The target was a bacterial protein containing an L,D-transpeptidase catalytic domain, and the binder was a small helical protein of 63 residues.

The target sequence: MAAAEPSTPSTGWLEQVVSAALGREPQGWSRPVLVVRVDEQRLYVWEDGRVVETFPVSTAARGTGNRDGSLQTPLGLHRVARRIGDGVPCGTIFRGRVPTGTVARILQDPGASSALDAITSRILWLEGLEPGLNRGGEVDSFSRYIYLHGTDEEGRIGTPASHGCIRLRNQDMITLFARVPLNSLVSIVEISR

The starting binder: MRRRDRDRSYQEYVMSELSPEGREAFQKLQRMAANGEDDSPEFQRVSREFDAFVREIDKREPH

Predicted complex (target, then binder):
Amino acid sequence: MAAAEPSTPSTGWLEQVVSAALGREPQGWSRPVLVVRVDEQRLYVWEDGRVVETFPVSTAARGTGNRDGSLQTPLGLHRVARRIGDGVPCGTIFRGRVPTGTVARILQDPGASSALDAITSRILWLEGLEPGLNRGGEVDSFSRYIYLHGTDEEGRIGTPASHGCIRLRNQDMITLFARVPLNSLVSIVEISR
Amino acid sequence: MRRRDRDRSYQEYVMSELSPEGREAFQKLQRMAANGEDDSPEFQRVSREFDAFVREIDKREPH
């Protein structure tokens, strides 16, 4: 999409998504609500009745899906269950959710890929809130280790290129992490048109 | 023992629960990354081993 020209009001769909999320989980009113719009490869931060920030993202190359092992980005309402990496340098590589102390070499070229496919900077670990869709059994986002996180493949942000997680540029991930407390709601949606 | 304390200390919690083998695996990963070996097959193998140790620790905590 080369042109940023809305054919409908830019927040109408978002207001509906946020309203539905808060109707299911009213405690979310005291925190930002995040909305990942997979078809746009964009994350919206909603706070106090408006969009306060947006970030480009990279979700799964294989599209959306909720099953364990699918390598797809799960849909539906989630919450931030754990926040990991506060205070580490931008680009720090994580293994097993523990920072290694080493900063990744960041690939800026859109065509470049990393054999490492590093998780970097910060991790927001998601838990599904919809039993049978993204919580429980074979469809459990938390047990699938679905995160929002930084990446060493910054050149790929804006295109579906992950193995299920939602990836951000490293500085964007640090900015997002600073705004997003535990239990913030995260709605992952795919909207045709 | 609130979730706030666990978040602030997740790394400390994991490190405190690791077996000696788990700690050794992590220390090896740190050395290899510092030496620029983080894209080697050995690093990936040790990473998978360490991930398994951490997954077992993760199962001990309700969420």

The site on the target included a loop running from Ile93 to Thr102, other loop residues such as Leu116 and Tyr145, the strand residues Arg82, Ile84, Trp125 and Glu127, and the helical Phe142. All structures and binding effects described here were computed, and none was measured. Each variant was compared with the parent sequence, meaning the best design up to that point. The first parent could not be placed on the target with confidence.

## Variant 1: Arg6Lys

Arg6Lys, in the binder's N-terminal loop, left predicted affinity about the same. Lysine kept the positive charge and long, flexible shape of arginine. Neither version had a reliable binding position, so there were no contacts to compare, and the parent stayed.

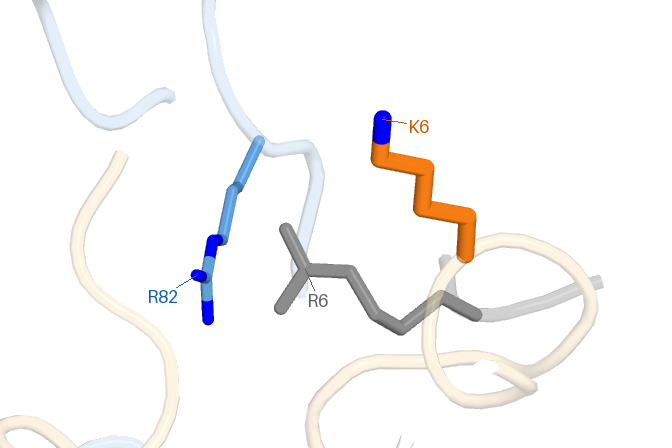
Binder change Arg6Lys near target Arg82, with the old side chain in gray, the new one in orange and the target in blue. The close-ups each come from a single predicted structure, whose polar contacts are dashed; the text follows the consensus of the predictions, so the two can differ.

## Variant 2: Asp58Glu + His63Gln

Asp58Glu + His63Gln was predicted to be tolerated, without any gain. The first change lengthened an acidic side chain in the binder's third helix, and the second replaced its terminal histidine with another polar residue. Both were chemically mild, placement remained uncertain, and neither was kept.

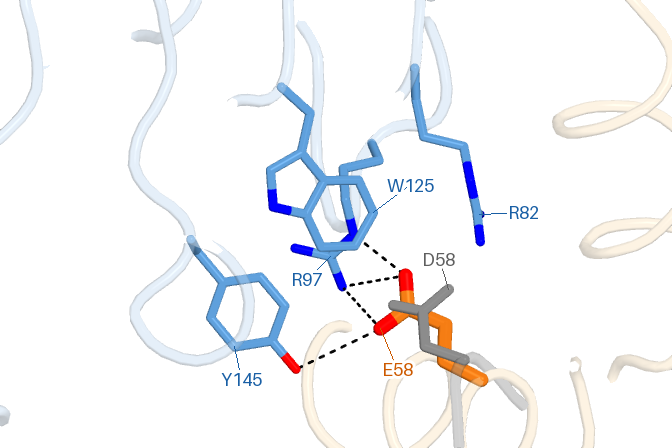
Asp58Glu with target Arg82, Arg97, Trp125 and Tyr145.

## Variant 3: Val54Trp

With Val54Trp, in the third helix, predicted affinity fell. A compact hydrophobic side chain gave way to a large aromatic one. The position may have lacked room for it, although no dependable complex was available to show a clash. Valine stayed.

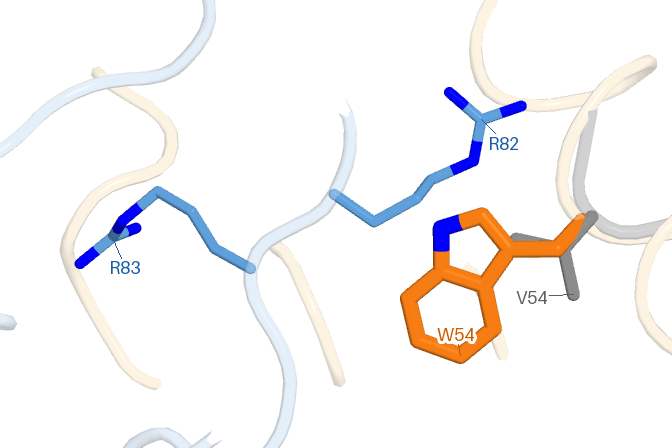
Val54Trp near target Arg82 and Arg83, with the old binder overlaid on the new pose.

## Variant 4: Tyr10Arg

Tyr10Arg was expected to reduce affinity and was dropped. It exchanged an aromatic ring in the first helix for a flexible cation. Losing a flat packing surface, or bringing positive charge toward an arginine-rich site, could have been responsible, but the binding geometry was unresolved.

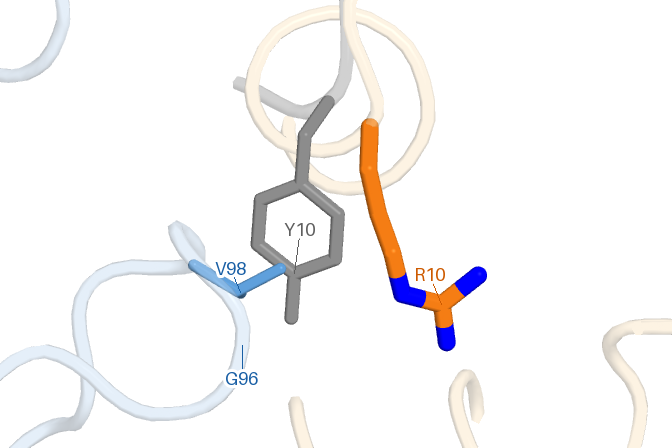
Tyr10Arg near target Gly96 and Val98, with the old binder overlaid on the new pose.

## Variant 5: Asp51Thr

Asp51Thr, in the third helix, was predicted to be damaging. Threonine removed a negative charge and added branching next to the backbone, which helices tend to disfavor. Either could have mattered, since no trustworthy contacts distinguished them. The change was discarded.

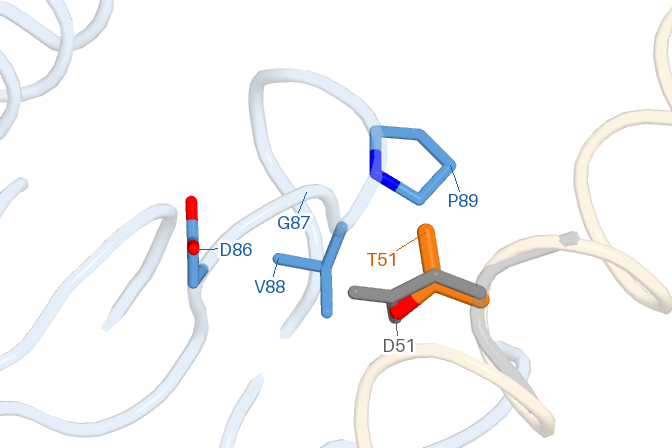
Asp51Thr beside target Asp86, Gly87, Val88 and Pro89, with the old binder superimposed on the new pose.

## Variant 6: Phe50Tyr

Predicted affinity fell with Phe50Tyr, which added only a hydroxyl to a ring in the third helix. Burying a hydroxyl without a hydrogen-bond partner is costly, but the uncertain placement left that explanation a guess. Phenylalanine remained.

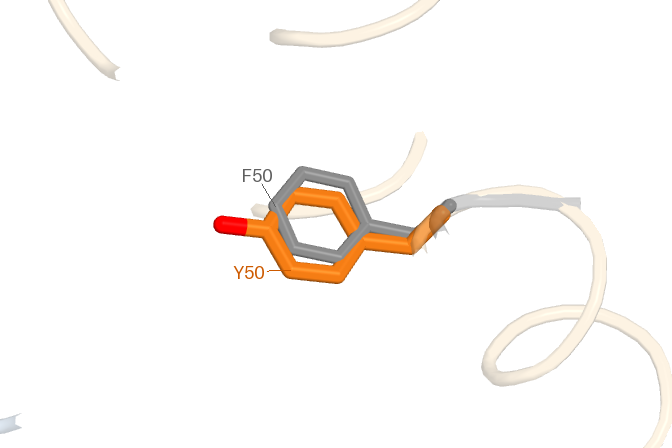
Phe50Tyr, with the old binder superimposed on the new pose and no target residue near enough to draw.

## Variant 7: Val14Pro + Asp58Pro

Val14Pro + Asp58Pro was expected to reduce affinity, and both changes were dropped. They put proline into the first and third helices. Proline lacks the backbone NH that helical hydrogen bonding uses, so either might have distorted the binder. No reliable complex emerged.

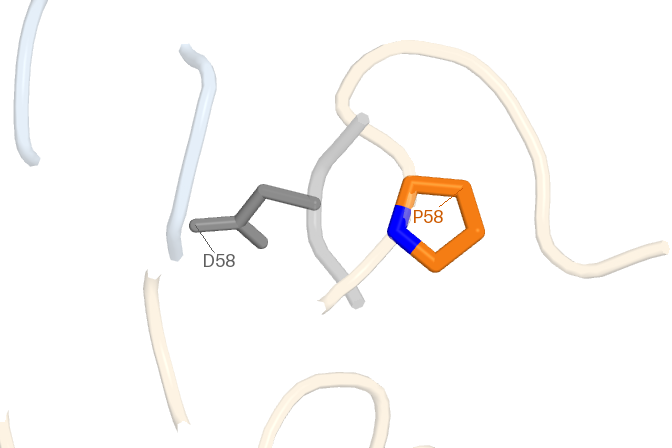
Asp58Pro, with the old binder overlaid on the new pose and no target residue within drawing range.

## Variant 8: Gln11Tyr + Gln30Tyr

For Gln11Tyr + Gln30Tyr, predicted affinity fell. Flexible amides in the first and second helices became bulky rings, yet the added surface did not settle the binder on the target. The cost could not be assigned to either change, and both glutamines stayed.

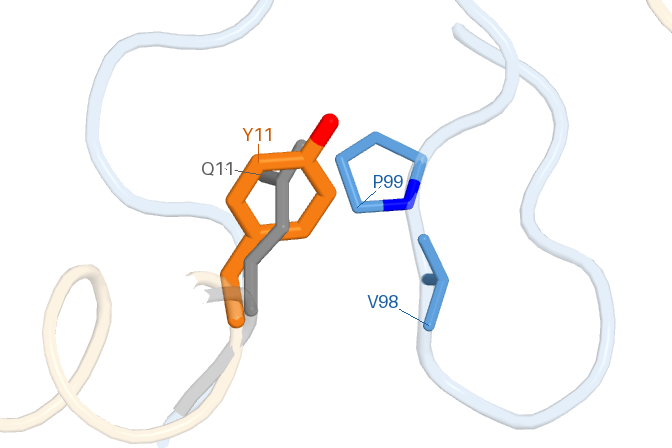
Gln11Tyr beside target Val98 and Pro99.

## Variant 9: Leu29Glu + Asp58Trp

Leu29Glu + Asp58Trp was predicted to be damaging. The second helix gained a charge where it had been hydrophobic, while the third lost a charge and gained a large ring. Either might have disturbed folding or binding, but there were no firm contacts to consult. The parent was retained.

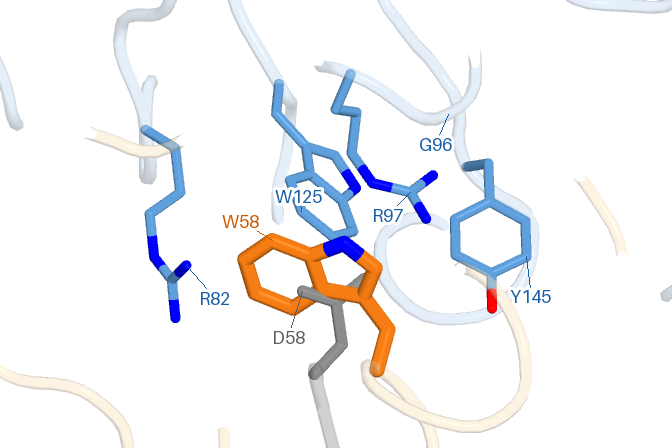
Asp58Trp with target Arg82, Gly96, Arg97, Trp125 and Tyr145.

## Variant 10: Gln11Lys + Asp51Ile

Gln11Lys + Asp51Ile was expected to reduce affinity and was set aside. The changes, in the first and third helices, both made the binder more positive, which might have suited the site's arginines poorly. Like threonine earlier, isoleucine also put a branched, uncharged residue at position 51. Placement was still too uncertain to identify a cause.

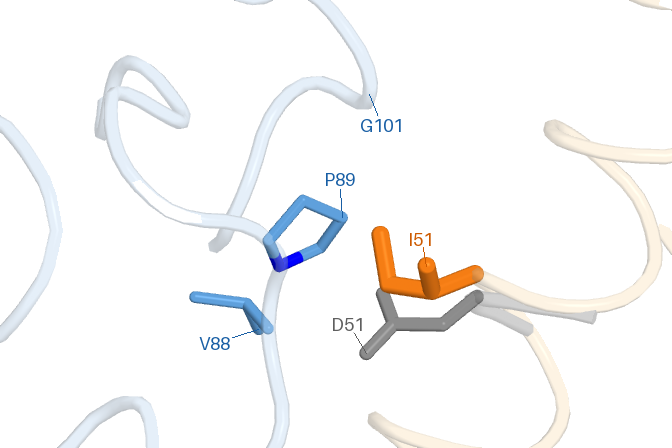
Asp51Ile near target Val88, Pro89 and Gly101, with the old binder overlaid on the new pose.

## Variant 11: Ala34Gly

Ala34Gly made no appreciable difference to predicted affinity. It removed a methyl group late in the second helix and allowed the backbone more freedom. The binder still had no well-defined position on the target, and alanine was kept.

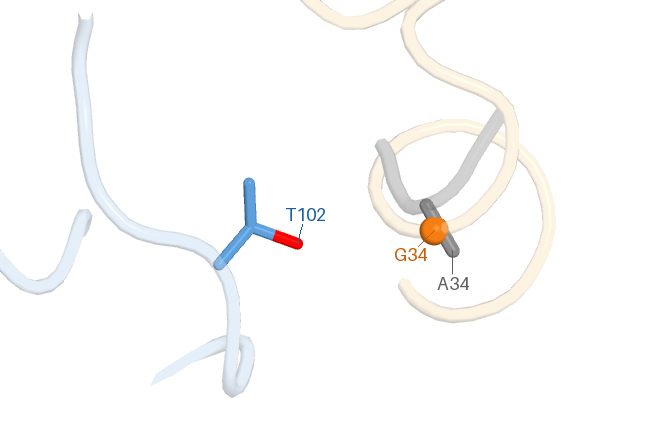
Ala34Gly next to target Thr102.

## Variant 12: Asp58Gln

Asp58Gln, in the third helix, was predicted to be damaging and was not adopted. Glutamate, similar in size to glutamine, had been tolerated here, whereas every variant that removed the charge had fared worse. This suggested a preference for an acid, although the earlier variants carried second changes and none gave dependable contacts.

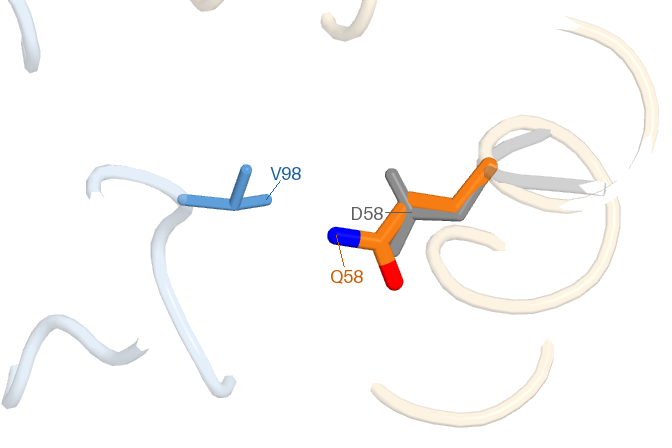
Asp58Gln near target Val98, with the old binder superimposed on the new pose.

## Variant 13: Arg3Met

Arg3Met was predicted to be tolerated. Replacing a cation in the N-terminal loop with a neutral, hydrophobic chain neither helped noticeably nor resolved where the binder sat. The starting sequence remained the parent.

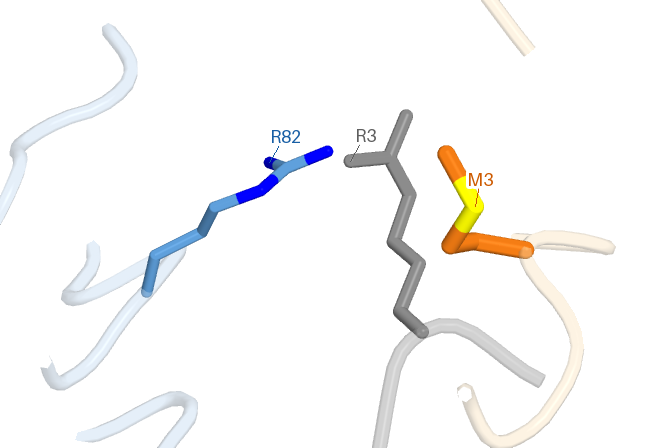
Arg3Met near target Arg82, with the old binder overlaid on the new pose.

## Variant 14: Ala33Leu

With Ala33Leu, in the second helix, predicted affinity rose sharply. The alanine version had no reliable placement, but the leucine version took up a defined one, with Leu33 resting against the target's Ile93, Thr100, Thr102 and Leu116.

These residues offered a largely nonpolar patch, since threonine carries a methyl group alongside its hydroxyl. Leucine reaches farther than alanine and also sits well in a helix, so it probably covered this patch and anchored the binder. As the only change, it could be credited with the gain, and this variant became the parent sequence.

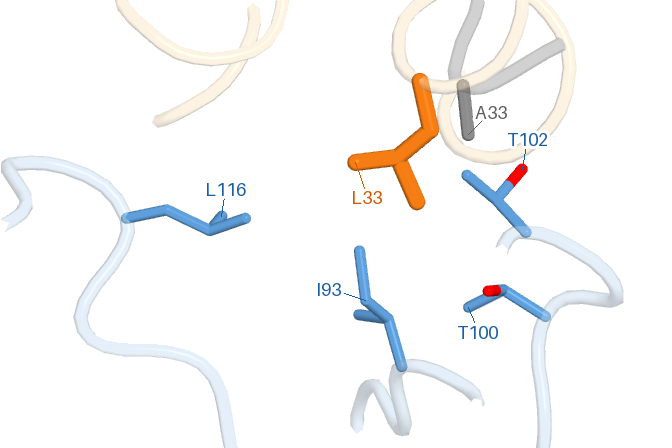
Ala33Leu among target Ile93, Thr100, Thr102 and Leu116.

## Variant 15: Met1Tyr + Leu33Asp

Met1Tyr + Leu33Asp was expected to reduce affinity. The binder's first residue made no lasting contact with the target in either form. Asp33 still touched the target's Ile93 and Thr102 and formed a salt bridge with Arg95, but it lacked leucine's contacts with Thr100 and Leu116. Elsewhere, binder Asp38 also paired with Arg95, while binder Ser47 lost its hydrogen bond to that arginine.

The likeliest reading was that the new salt bridges did not repay the lost packing and the cost of placing a charge on a nonpolar patch, though Met1Tyr was not tested separately. The Leu33 parent stayed.

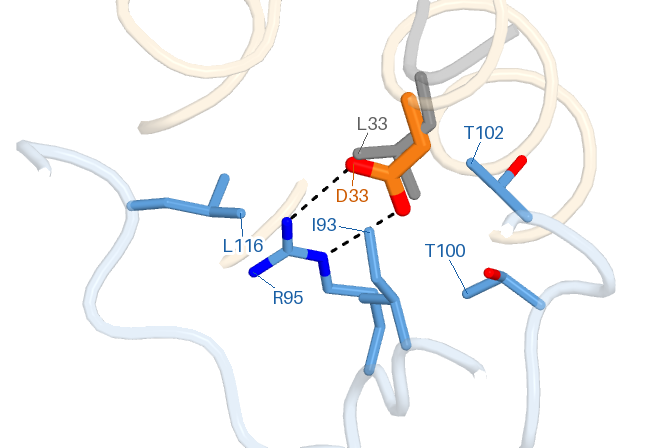
Leu33Asp with target Ile93, Arg95, Thr100, Thr102 and Leu116.

## Variant 16: Arg4Tyr

Arg4Tyr, in the N-terminal loop, left predicted affinity essentially unchanged. Arg4 had made no persistent contact, whereas Tyr4 lay against the target's Arg82 and hydrogen-bonded to it. Meanwhile, binder Phe43 lost contact with target Arg95. The gain and loss may have offset each other, or a contact from a loose terminal segment may have been worth little. The change was not kept.

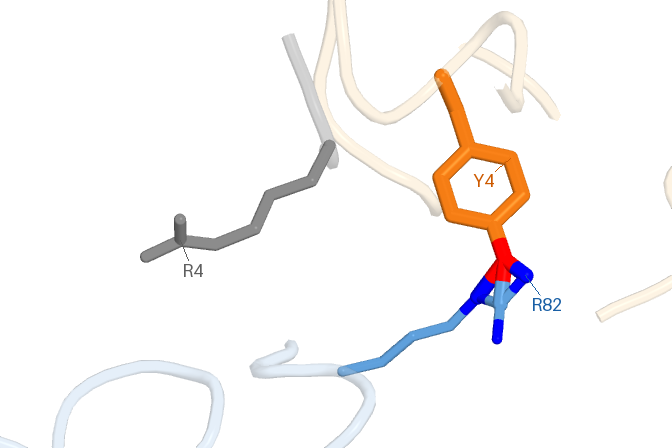
Arg4Tyr beside target Arg82, with the old binder superimposed on the new pose.

## Variant 17: Asp38Glu

Asp38Glu, in the loop between the second and third helices, was predicted to be tolerated but no better. Both acids leaned on the target's Leu116. The extra methylene preserved the charge and found no new partner, which fitted the neutral result. Aspartate remained.

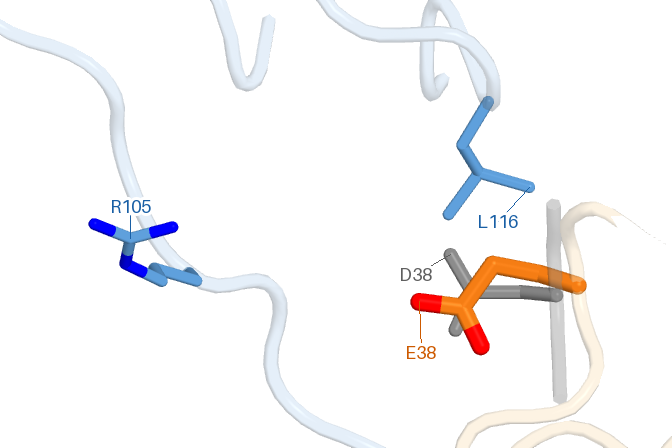
Asp38Glu with target Arg105 and Leu116.

## Variant 18: Ser47Asp + Val54Ile

Ser47Asp + Val54Ile, both in the third helix, was predicted to be advantageous. Ser47 had hydrogen-bonded to the target's Arg95, and Asp47 formed a salt bridge with it instead. Ile54, like valine before it, lay against target Gly96, whose lack of a side chain lets a neighbor approach the backbone closely. Binder Asp58 also gained packing against target Tyr145.

Some packing disappeared, between binder Met15 and target Val98, binder Leu33 and target Leu116, and binder Phe43 and target Arg95. Charge pairing at position 47 or a snugger fit at position 54 may have outweighed those losses, the latter consistent with room for an extra carbon but not for tryptophan. Neither change was tested alone, and both were carried forward.

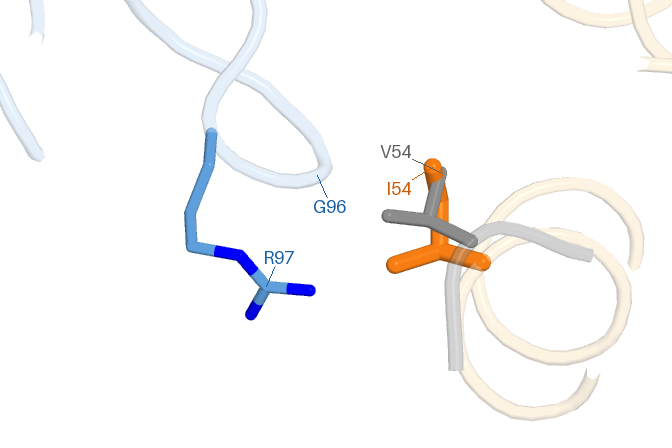
Val54Ile beside target Gly96 and Arg97.

## The resulting design

The best design overall carried Ala33Leu + Ser47Asp + Val54Ile. Its predicted affinity was far above that of the starting binder, and its interface was modelled with confidence.

The final sequence: MRRRDRDRSYQEYVMSELSPEGREAFQKLQRMLANGEDDSPEFQRVDREFDAFIREIDKREPH

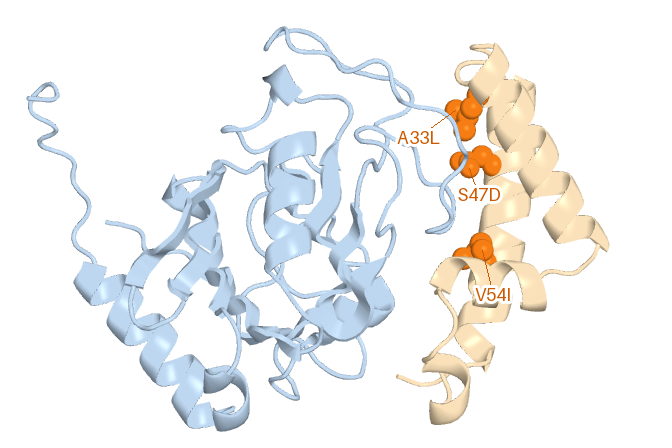
The final complex, with the target in pale blue, the binder in pale orange and the side chains that differ from the start as orange spheres.

## What the predictions favored

Above all, the predictions favored a hydrophobic side chain such as leucine at binder position 33, covering the target's Ile93, Thr100 and Thr102. Other binder residues lined the same target loop in the final model. Gln11, Val14 and Phe26 gathered around Val98, Gln30 hydrogen-bonded to the backbone of Thr100, Leu29 and Phe50 lay against Arg95, and the medium-sized Ile54 met Gly96. Most of these roles came from the model alone, without an isolating variant.

Acids in the third helix complemented the loop's arginines: binder Asp47 paired with Arg95, and binder Asp58 paired with Arg97 while hydrogen-bonding to Tyr145. An aromatic residue suited binder position 10, where tyrosine packed against the target's Ile84, Arg97 and Trp125 and hydrogen-bonded to Arg97. At the edges, binder Asp38 and Phe43 touched Leu116, Arg55 touched Tyr145, and His63 reached Glu127 and Phe142.

The predictions argued against an acid in place of Leu33, even one that made a salt bridge. More tentatively, because these variants lacked reliable placements, they disfavored removing the acids at positions 51 and 58, arginine at 10, tyrosine at 50, tryptophan at 54 and prolines within the helices. Single changes in the N-terminal loop brought no predicted benefit. The favored binder had a nonpolar anchor on the target loop, with negative charges placed to meet that loop's arginines.